# Varying a minibinder against an AAA-ATPase-like protein

The target is an AAA-ATPase-like domain-containing protein from Erysipelotrichales.

Target sequence: MKRLPIGIEDFKELIEKEYYYVDKTMFIKNVLEEKVVLYTRPHRFGKTLNMSTLYYFFSIKQKENAYLFNGLNIMKRRDAVEHLNKYPVIMISLKEMKQTTFEKQLEMYSVFIRDIIRRNQELLESEQINAIDKELLTAYYMGTKNEVSLQTALKFLCECLQQHYHQNVILLIDE

Starting binder: MLFIFNFDDVRIIFFGPDGDSVAVFHGSREEAIEFLREIIRENPDDPSLRRAARFLLRILEAFERDERR

Computed backbone of the complex, before any changes:
Amino acid sequence: MKRLPIGIEDFKELIEKEYYYVDKTMFIKNVLEEKVVLYTRPHRFGKTLNMSTLYYFFSIKQKENAYLFNGLNIMKRRDAVEHLNKYPVIMISLKEMKQTTFEKQLEMYSVFIRDIIRRNQELLESEQINAIDKELLTAYYMGTKNEVSLQTALKFLCECLQQHYHQNVILLIDE
Amino acid sequence: MLFIFNFDDVRIIFFGPDGDSVAVFHGSREEAIEFLREIIRENPDDPSLRRAARFLLRILEAFERDERR
Repeated sequence: MKRLPIGIEDFKELIEKEYYYVDKTMFIKNVLEEKVVLYTRPHRFGKTLNMSTLYYFFSIKQKENAYLFNGLNIMKRRDAVEHLNKYPVIMISLKEMKQTTFEKQLEMYSVFIRDIIRRNQELLESEQINAIDKELLTAYYMGTKNEVSLQTALKFLCECLQQHYHQNVILLIDE
Repeated sequence: MLFIFNFDDVRIIFFGPDGDSVAVFHGSREEAIEFLREIIRENPDDPSLRRAARFLLRILEAFERDERR
């Protein structure tokens, strides 16, 4: 019998280590709904596991992991499969932004911005991004520009990703 | 919380504390800004939700400023 996935928050780990998993991937269809839909019924998902599942489903950089969805119900929906691995994705955790000093907050922002750029280094040499924006990306990456507004940096990074991939950017925010 | 971002078409998903509530919003950036302001106003006792909503609201407002006349 497979282990219960107690404390497992990563979708790839859950699938590859063959933990017990009830196929809940149809929630991805709810994400893709065209109209405002409010679901008020209790439905126990692990919030972080749900975020990880969305990352692997949507991220254009995770095409090699598409097999994680083999045999799952979401793959039976052509309208959902059209979105598989089509989008640049940025994941952010707000839990880790709780800092005691202004200087620690700036350091944390710098770490997040550089990490996003490190994970998307194709932007630094992209032919789709103008020279001024590439210079700003490089400044963030090398630590020669500090940003007091993470939202401003994220807006800029989303714009760069959209220019490079010609696709909507998905921002996953975990609190 | 999920945000699908293309300057004019916004999707937001809220998961409850244990993932037992799901709320989905889909609309324009302007509609999403107002929706998030309403979420902040109507949930005074949920600091986690308010923090996430404010964070996202600031990002959307930054895009809105760039397109104002």

All structures and binding effects described here are computed, not measured.

## The second helix and the loops

The first swap is I59L, where the binder's second helix rests on target Q151. Binding is expected to stay level with the starting design, which is kept. Leucine also reaches target L154 and K155, but binder L56 leaves target I173, perhaps an even trade.

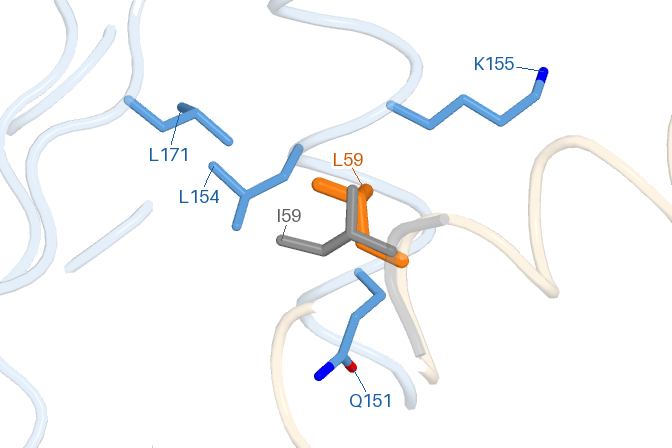
I59L beside target Q151, L154 and K155, with the old side chain gray, the new one orange and target residues blue. In every panel, a dashed line is a polar contact in that particular model; some don't hold up in repeat predictions, and the text doesn't count them.

In F7V/D20T/D66M, loop residue F7 grazes target E159 and Q162, D20 has no steady partner, and D66 forms a salt bridge with target K155. The variant loses predicted affinity. M66 still touches K155 but cannot pair charges, one possible cause, and binder H26 loses target E34.

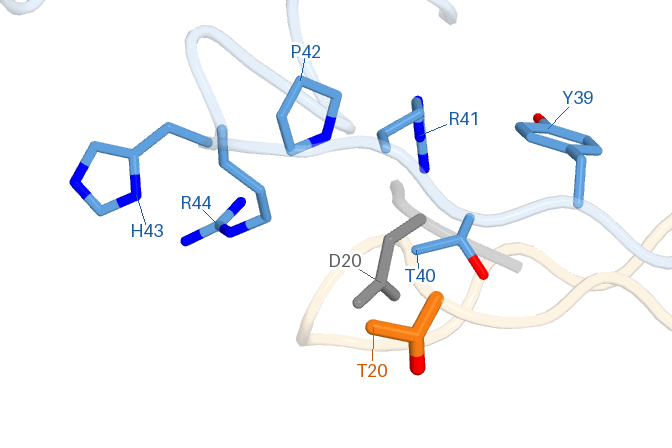
D20T with target Y39 through R44.

## The first strand and its neighbors

M1I/F5M/F55A alters two first-strand residues, paired with target I173 and V169, and a helix ring lying among target I92, L94, L150, Q151, L154 and I173. The modelled grip loosens, and no reliable placement of the binder emerges. Removing the large ring is a plausible but unproven cause.

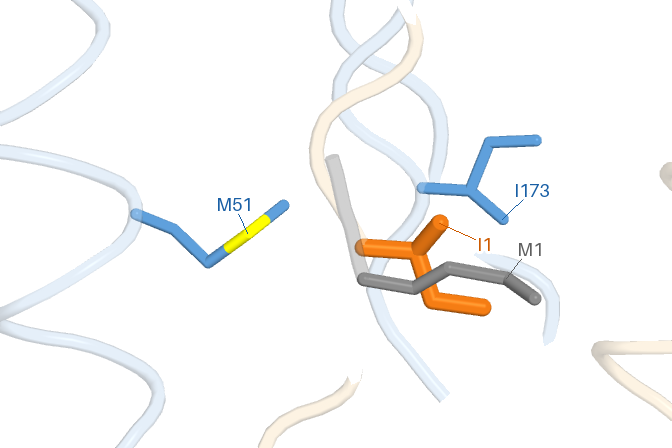
M1I with target M51 and I173.

M1D/F3L/G16A changes residues that lie against target I173 and L171 and brush K47, respectively. Binding is expected to decrease. Backbone pairing survives and L3 still covers L171, but D1 no longer packs against I173, perhaps because a short, charged side chain suits that greasy neighbor poorly.

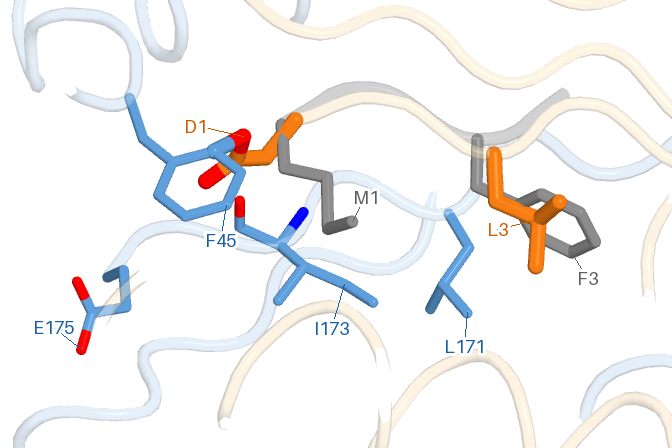
M1D and F3L with target L171, I173 and E175.

In L2M/G16A/F55Y, L2 starts against target V31 and L172, G16 near K47, and F55 in its largely hydrophobic patch. Predicted affinity falls, and the binder's position becomes uncertain. Burying tyrosine's hydroxyl could be costly, but no swap is isolated.

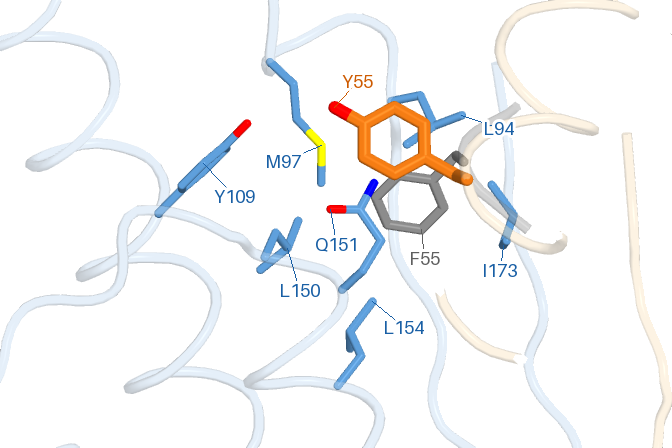
F55Y among target L94, M97, L150, L154 and I173.

F5L/N6G/V22R replaces residues touching target C158, N168 and Y39, respectively. The binder is predicted to grip more tightly, and this becomes the best design so far. It resettles, with the backbones of L5 and G6 hydrogen-bonding to target Q162 and F7 meeting target H166 and Q167, while third-strand R22 makes little contact. A smaller side chain and a flexible glycine may let the loop approach, though the three swaps share the credit.

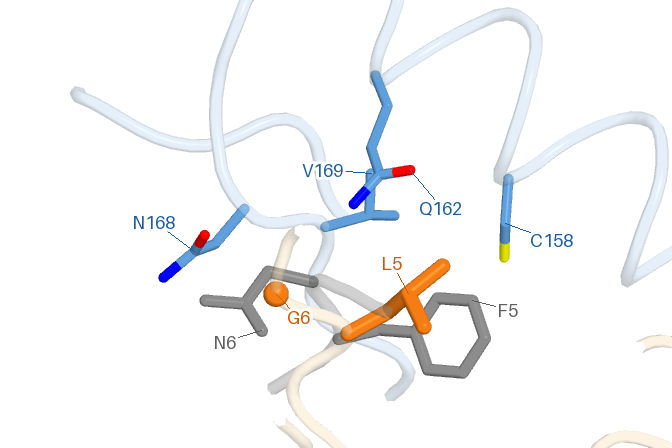
F5L and N6G with target C158, Q162, N168 and V169.

## The inner strands and their loop

S21I changes a loop serine that touches target V36 and pairs its backbone with V37. Binding is expected to fall below the best design so far. I21 meets target N30 and Y39 instead, and binder G6 and F7 lose their new contacts. The branched side chain may disturb how this design sits.

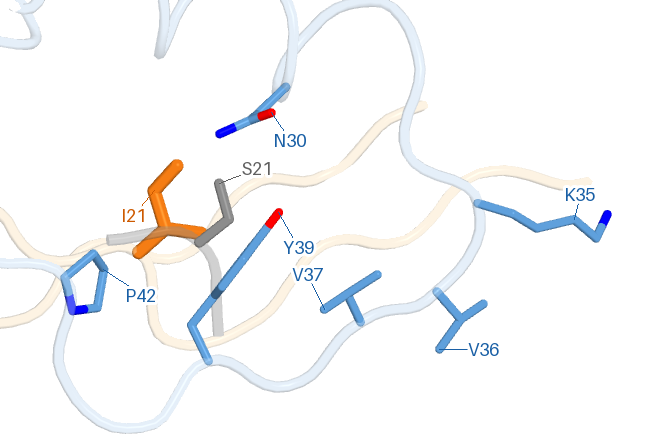
S21I with target N30, V36, V37 and Y39.

F15Q replaces a second-strand ring nestled against target V31, M51 and L54. The variant loses a great deal of predicted affinity. Glutamine only skims target K47 and N50, the binder shifts, and the backbone bonds to target Q162 disappear. The ring probably serves as a hydrophobic anchor.

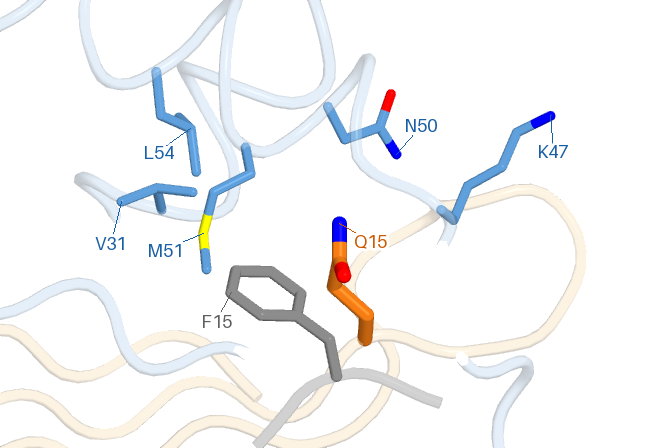
F15Q with target V31, K47, N50, M51 and L54.

## The strand ends and the target's tail

L5Q alters the leucine that contacts target Q162 and pairs with V169. The modelled grip weakens. Q5 keeps neither interaction and merely brushes target N168 through I170, suggesting that a nonpolar side chain helps seat this end of the strand.

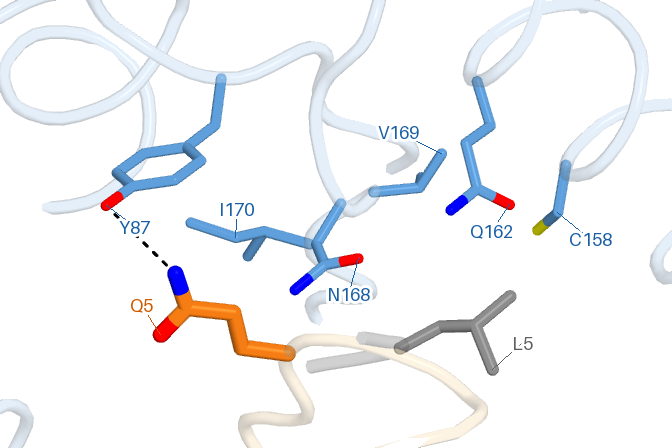
L5Q with target C158, Q162, N168 and V169.

At the other end, M1E replaces the methionine lying along target I173. Binding is expected to decrease. The binder shifts, and E1 ends up beside target E175, another negative charge. As with D1 earlier, an acid appears to be a poor substitute for methionine's packing.

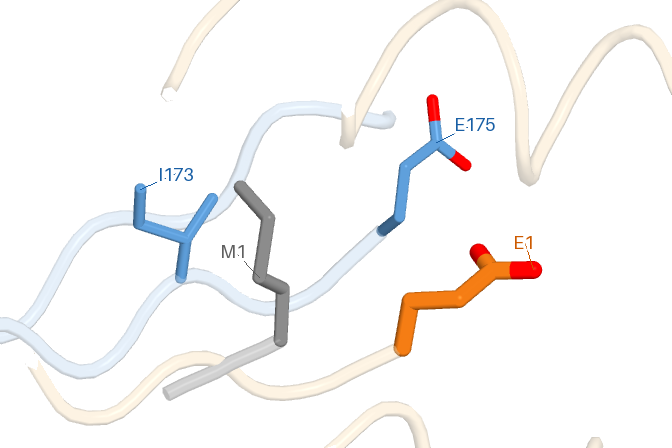
M1E with target I173 and E175.

A52E changes a second-helix alanine touching target E175. The variant gains predicted affinity and becomes the best design so far. E52 hydrogen-bonds to the backbone of E175, which may outweigh the like charge of nearby target D174. The first strand also slides, moving binder M1 onto target M51, L54 and D174, so the cause need not be local.

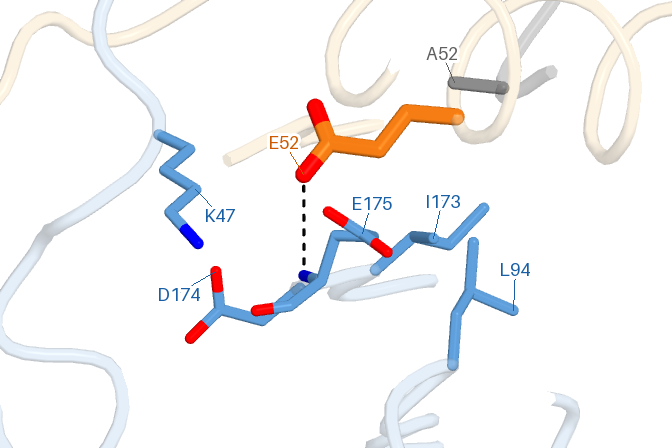
A52E with target K47, D174 and E175.

## Pairing along the target's strand

Next comes F3L/R11K/F63I. Here F3 sits among target V31, F58, I170 and L172, R11 forms a salt bridge with target E34, and F63 covers target K155 and E159. The predicted grip is looser. The strand slides back, pairing L3 with target L171, while K11 lacks the bridge and I63 misses E159. Any of these changes could contribute.

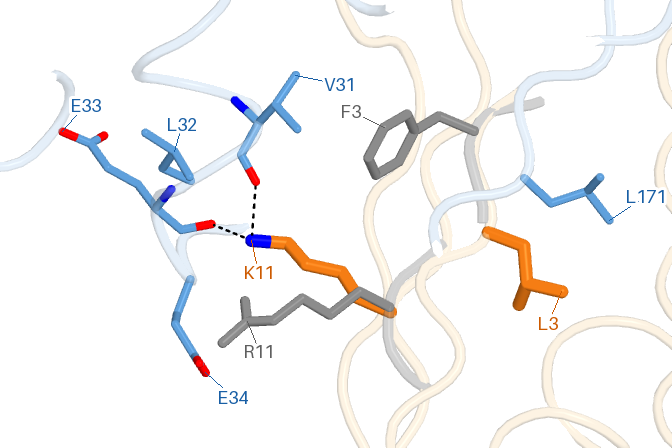
F3L and R11K, with the old binder laid onto the new pose, near target V31, E34 and L171.

I4E replaces an isoleucine that currently pairs with target L171 and packs against it and I173. Binding is expected to increase, giving a new best design so far. E4 hydrogen-bonds to target N168 and lies against I170, while binder M1 returns to I173. The preceding variant restored that alignment too, so the new polar contact may be what distinguishes this one.

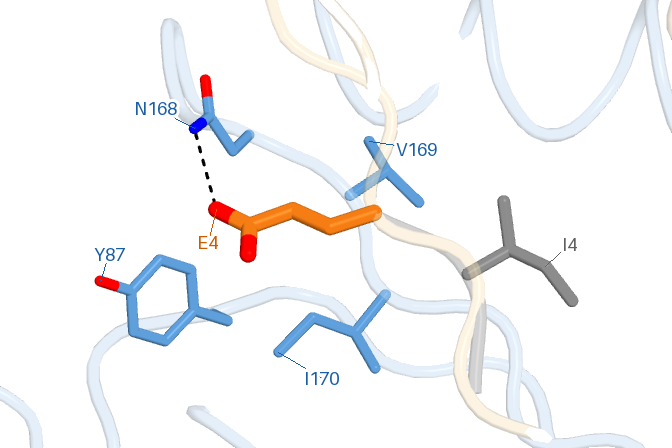
I4E, with the old binder laid onto the new pose, near target N168, V169 and I170.

## The hydrophobic surfaces and the adjoining loop

In P17D/S21I/I59F, P17 grazes target G46 and K47, S21 pairs with target V37, and I59 contacts target Q151, L154 and K155. Predicted affinity holds level, and the swaps are not kept. I21 retains the pairing this time. F59 extends to target C158 and L171, but binder L5 loses C158 and F55 loses target M97, so gains and losses may cancel.

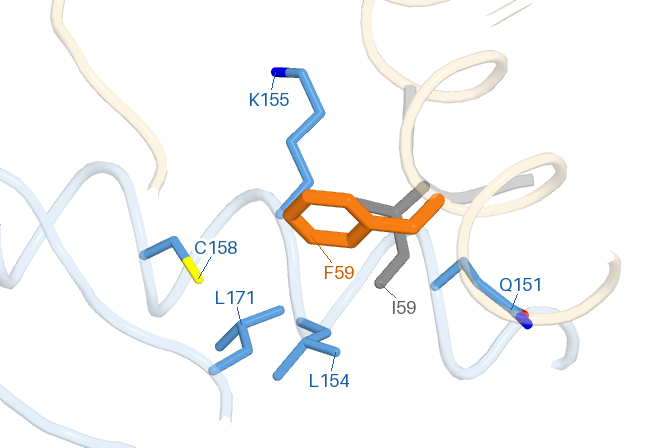
I59F with target Q151, L154, K155, C158 and L171.

F15Q/G16I/P17T changes the ring on target V31, M51 and L54, plus two loop residues lightly touching target K47. The modelled grip becomes far looser. I16 takes over M51 and L54, Q15 and T17 make only glancing contacts, and binder S21 unpairs from target V37. A neighboring hydrophobic residue apparently cannot stand in for the ring in this loop.

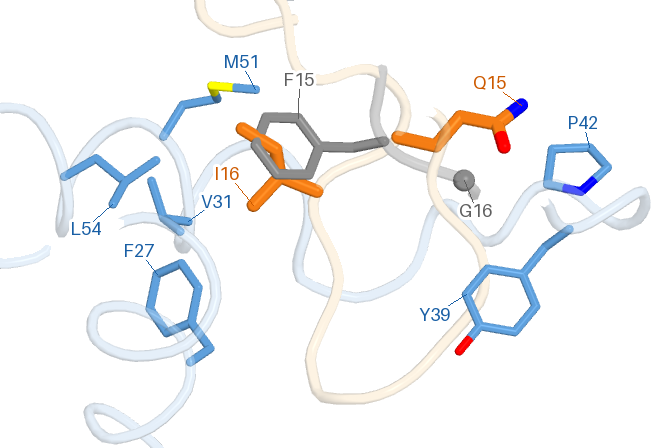
G16I and F15Q, with the old binder laid onto the new pose, near target F27, M51 and L54.

L2M, now alone, replaces a leucine against target I170 and L172. Binding is expected to decrease. Methionine keeps both partners and adds target V31 and F58, so the contacts do not explain the loss.

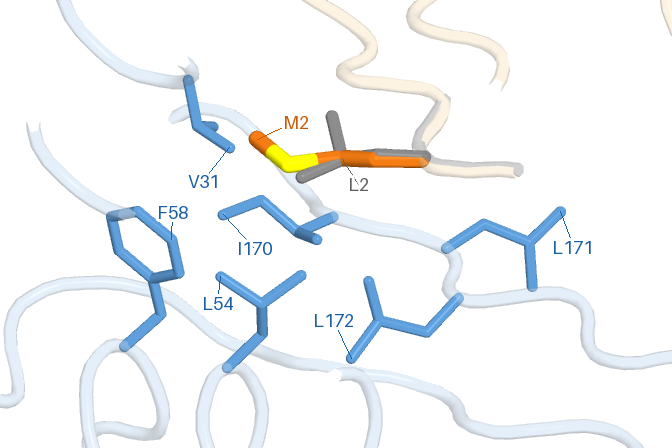
L2M with target V31, F58, I170 and L172.

F15L/P17A/R22K alters the ring on target V31, M51 and L54, the proline near target K47, and an arginine skimming target V36 and Y39. Predicted affinity drops sharply. A17 gains backbone hydrogen bonds to target H43 and N50, but L15 only grazes the ring's former partners and K22 remains peripheral. Leucine may be too small, although it is not tested alone.

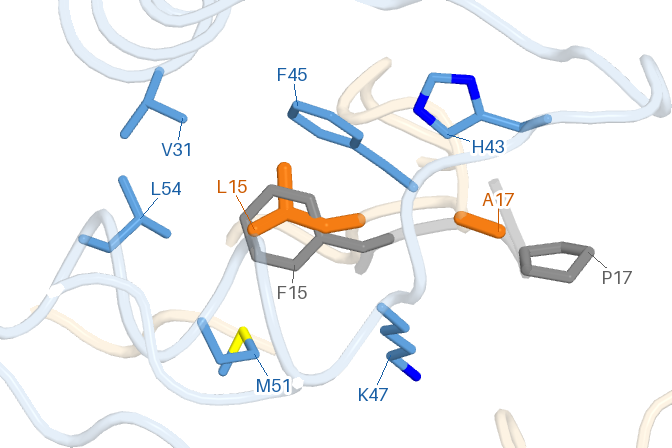
F15L and P17A with target V31, H43, M51 and L54.

## What the target asks of a binder

The best design overall carries I4E/F5L/N6G/V22R/A52E and is predicted to bind far better than the start, with a confidently modelled interface.

Final binder: MLFELGFDDVRIIFFGPDGDSRAVFHGSREEAIEFLREIIRENPDDPSLRREARFLLRILEAFERDERR

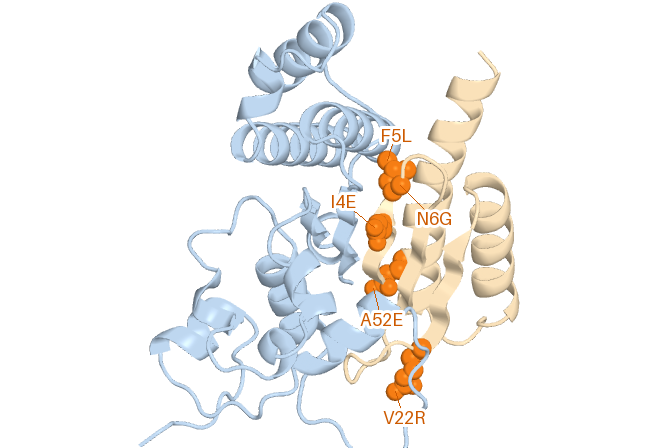
The final complex, with the target pale blue, the binder pale orange and side chains that differ from the start as orange spheres.

The predictions favor a first strand paired along target V169 to I173, with hydrophobic M1, L2, F3 and L5. They also favor phenylalanine at binder position 15, against target V31, M51 and L54. F55 appears to anchor the helix near target L94 and L154, though it was only changed alongside other residues. Position 59 seems to tolerate several hydrophobic shapes.

Around this core, the predictions favor polar contacts: binder E4 with target N168, the L5 and G6 backbones with target Q162, and E52 with the backbone of target E175 and, in the final model, K47. The salt bridges from binder R11 to target E34 and D66 to target K155 look worth keeping, on weaker evidence.

They argue against acids at binder position 1, methionine at 2, glutamine at 5 and, most strongly, loss of the ring at 15. Extra contacts alone do not ensure better predicted binding.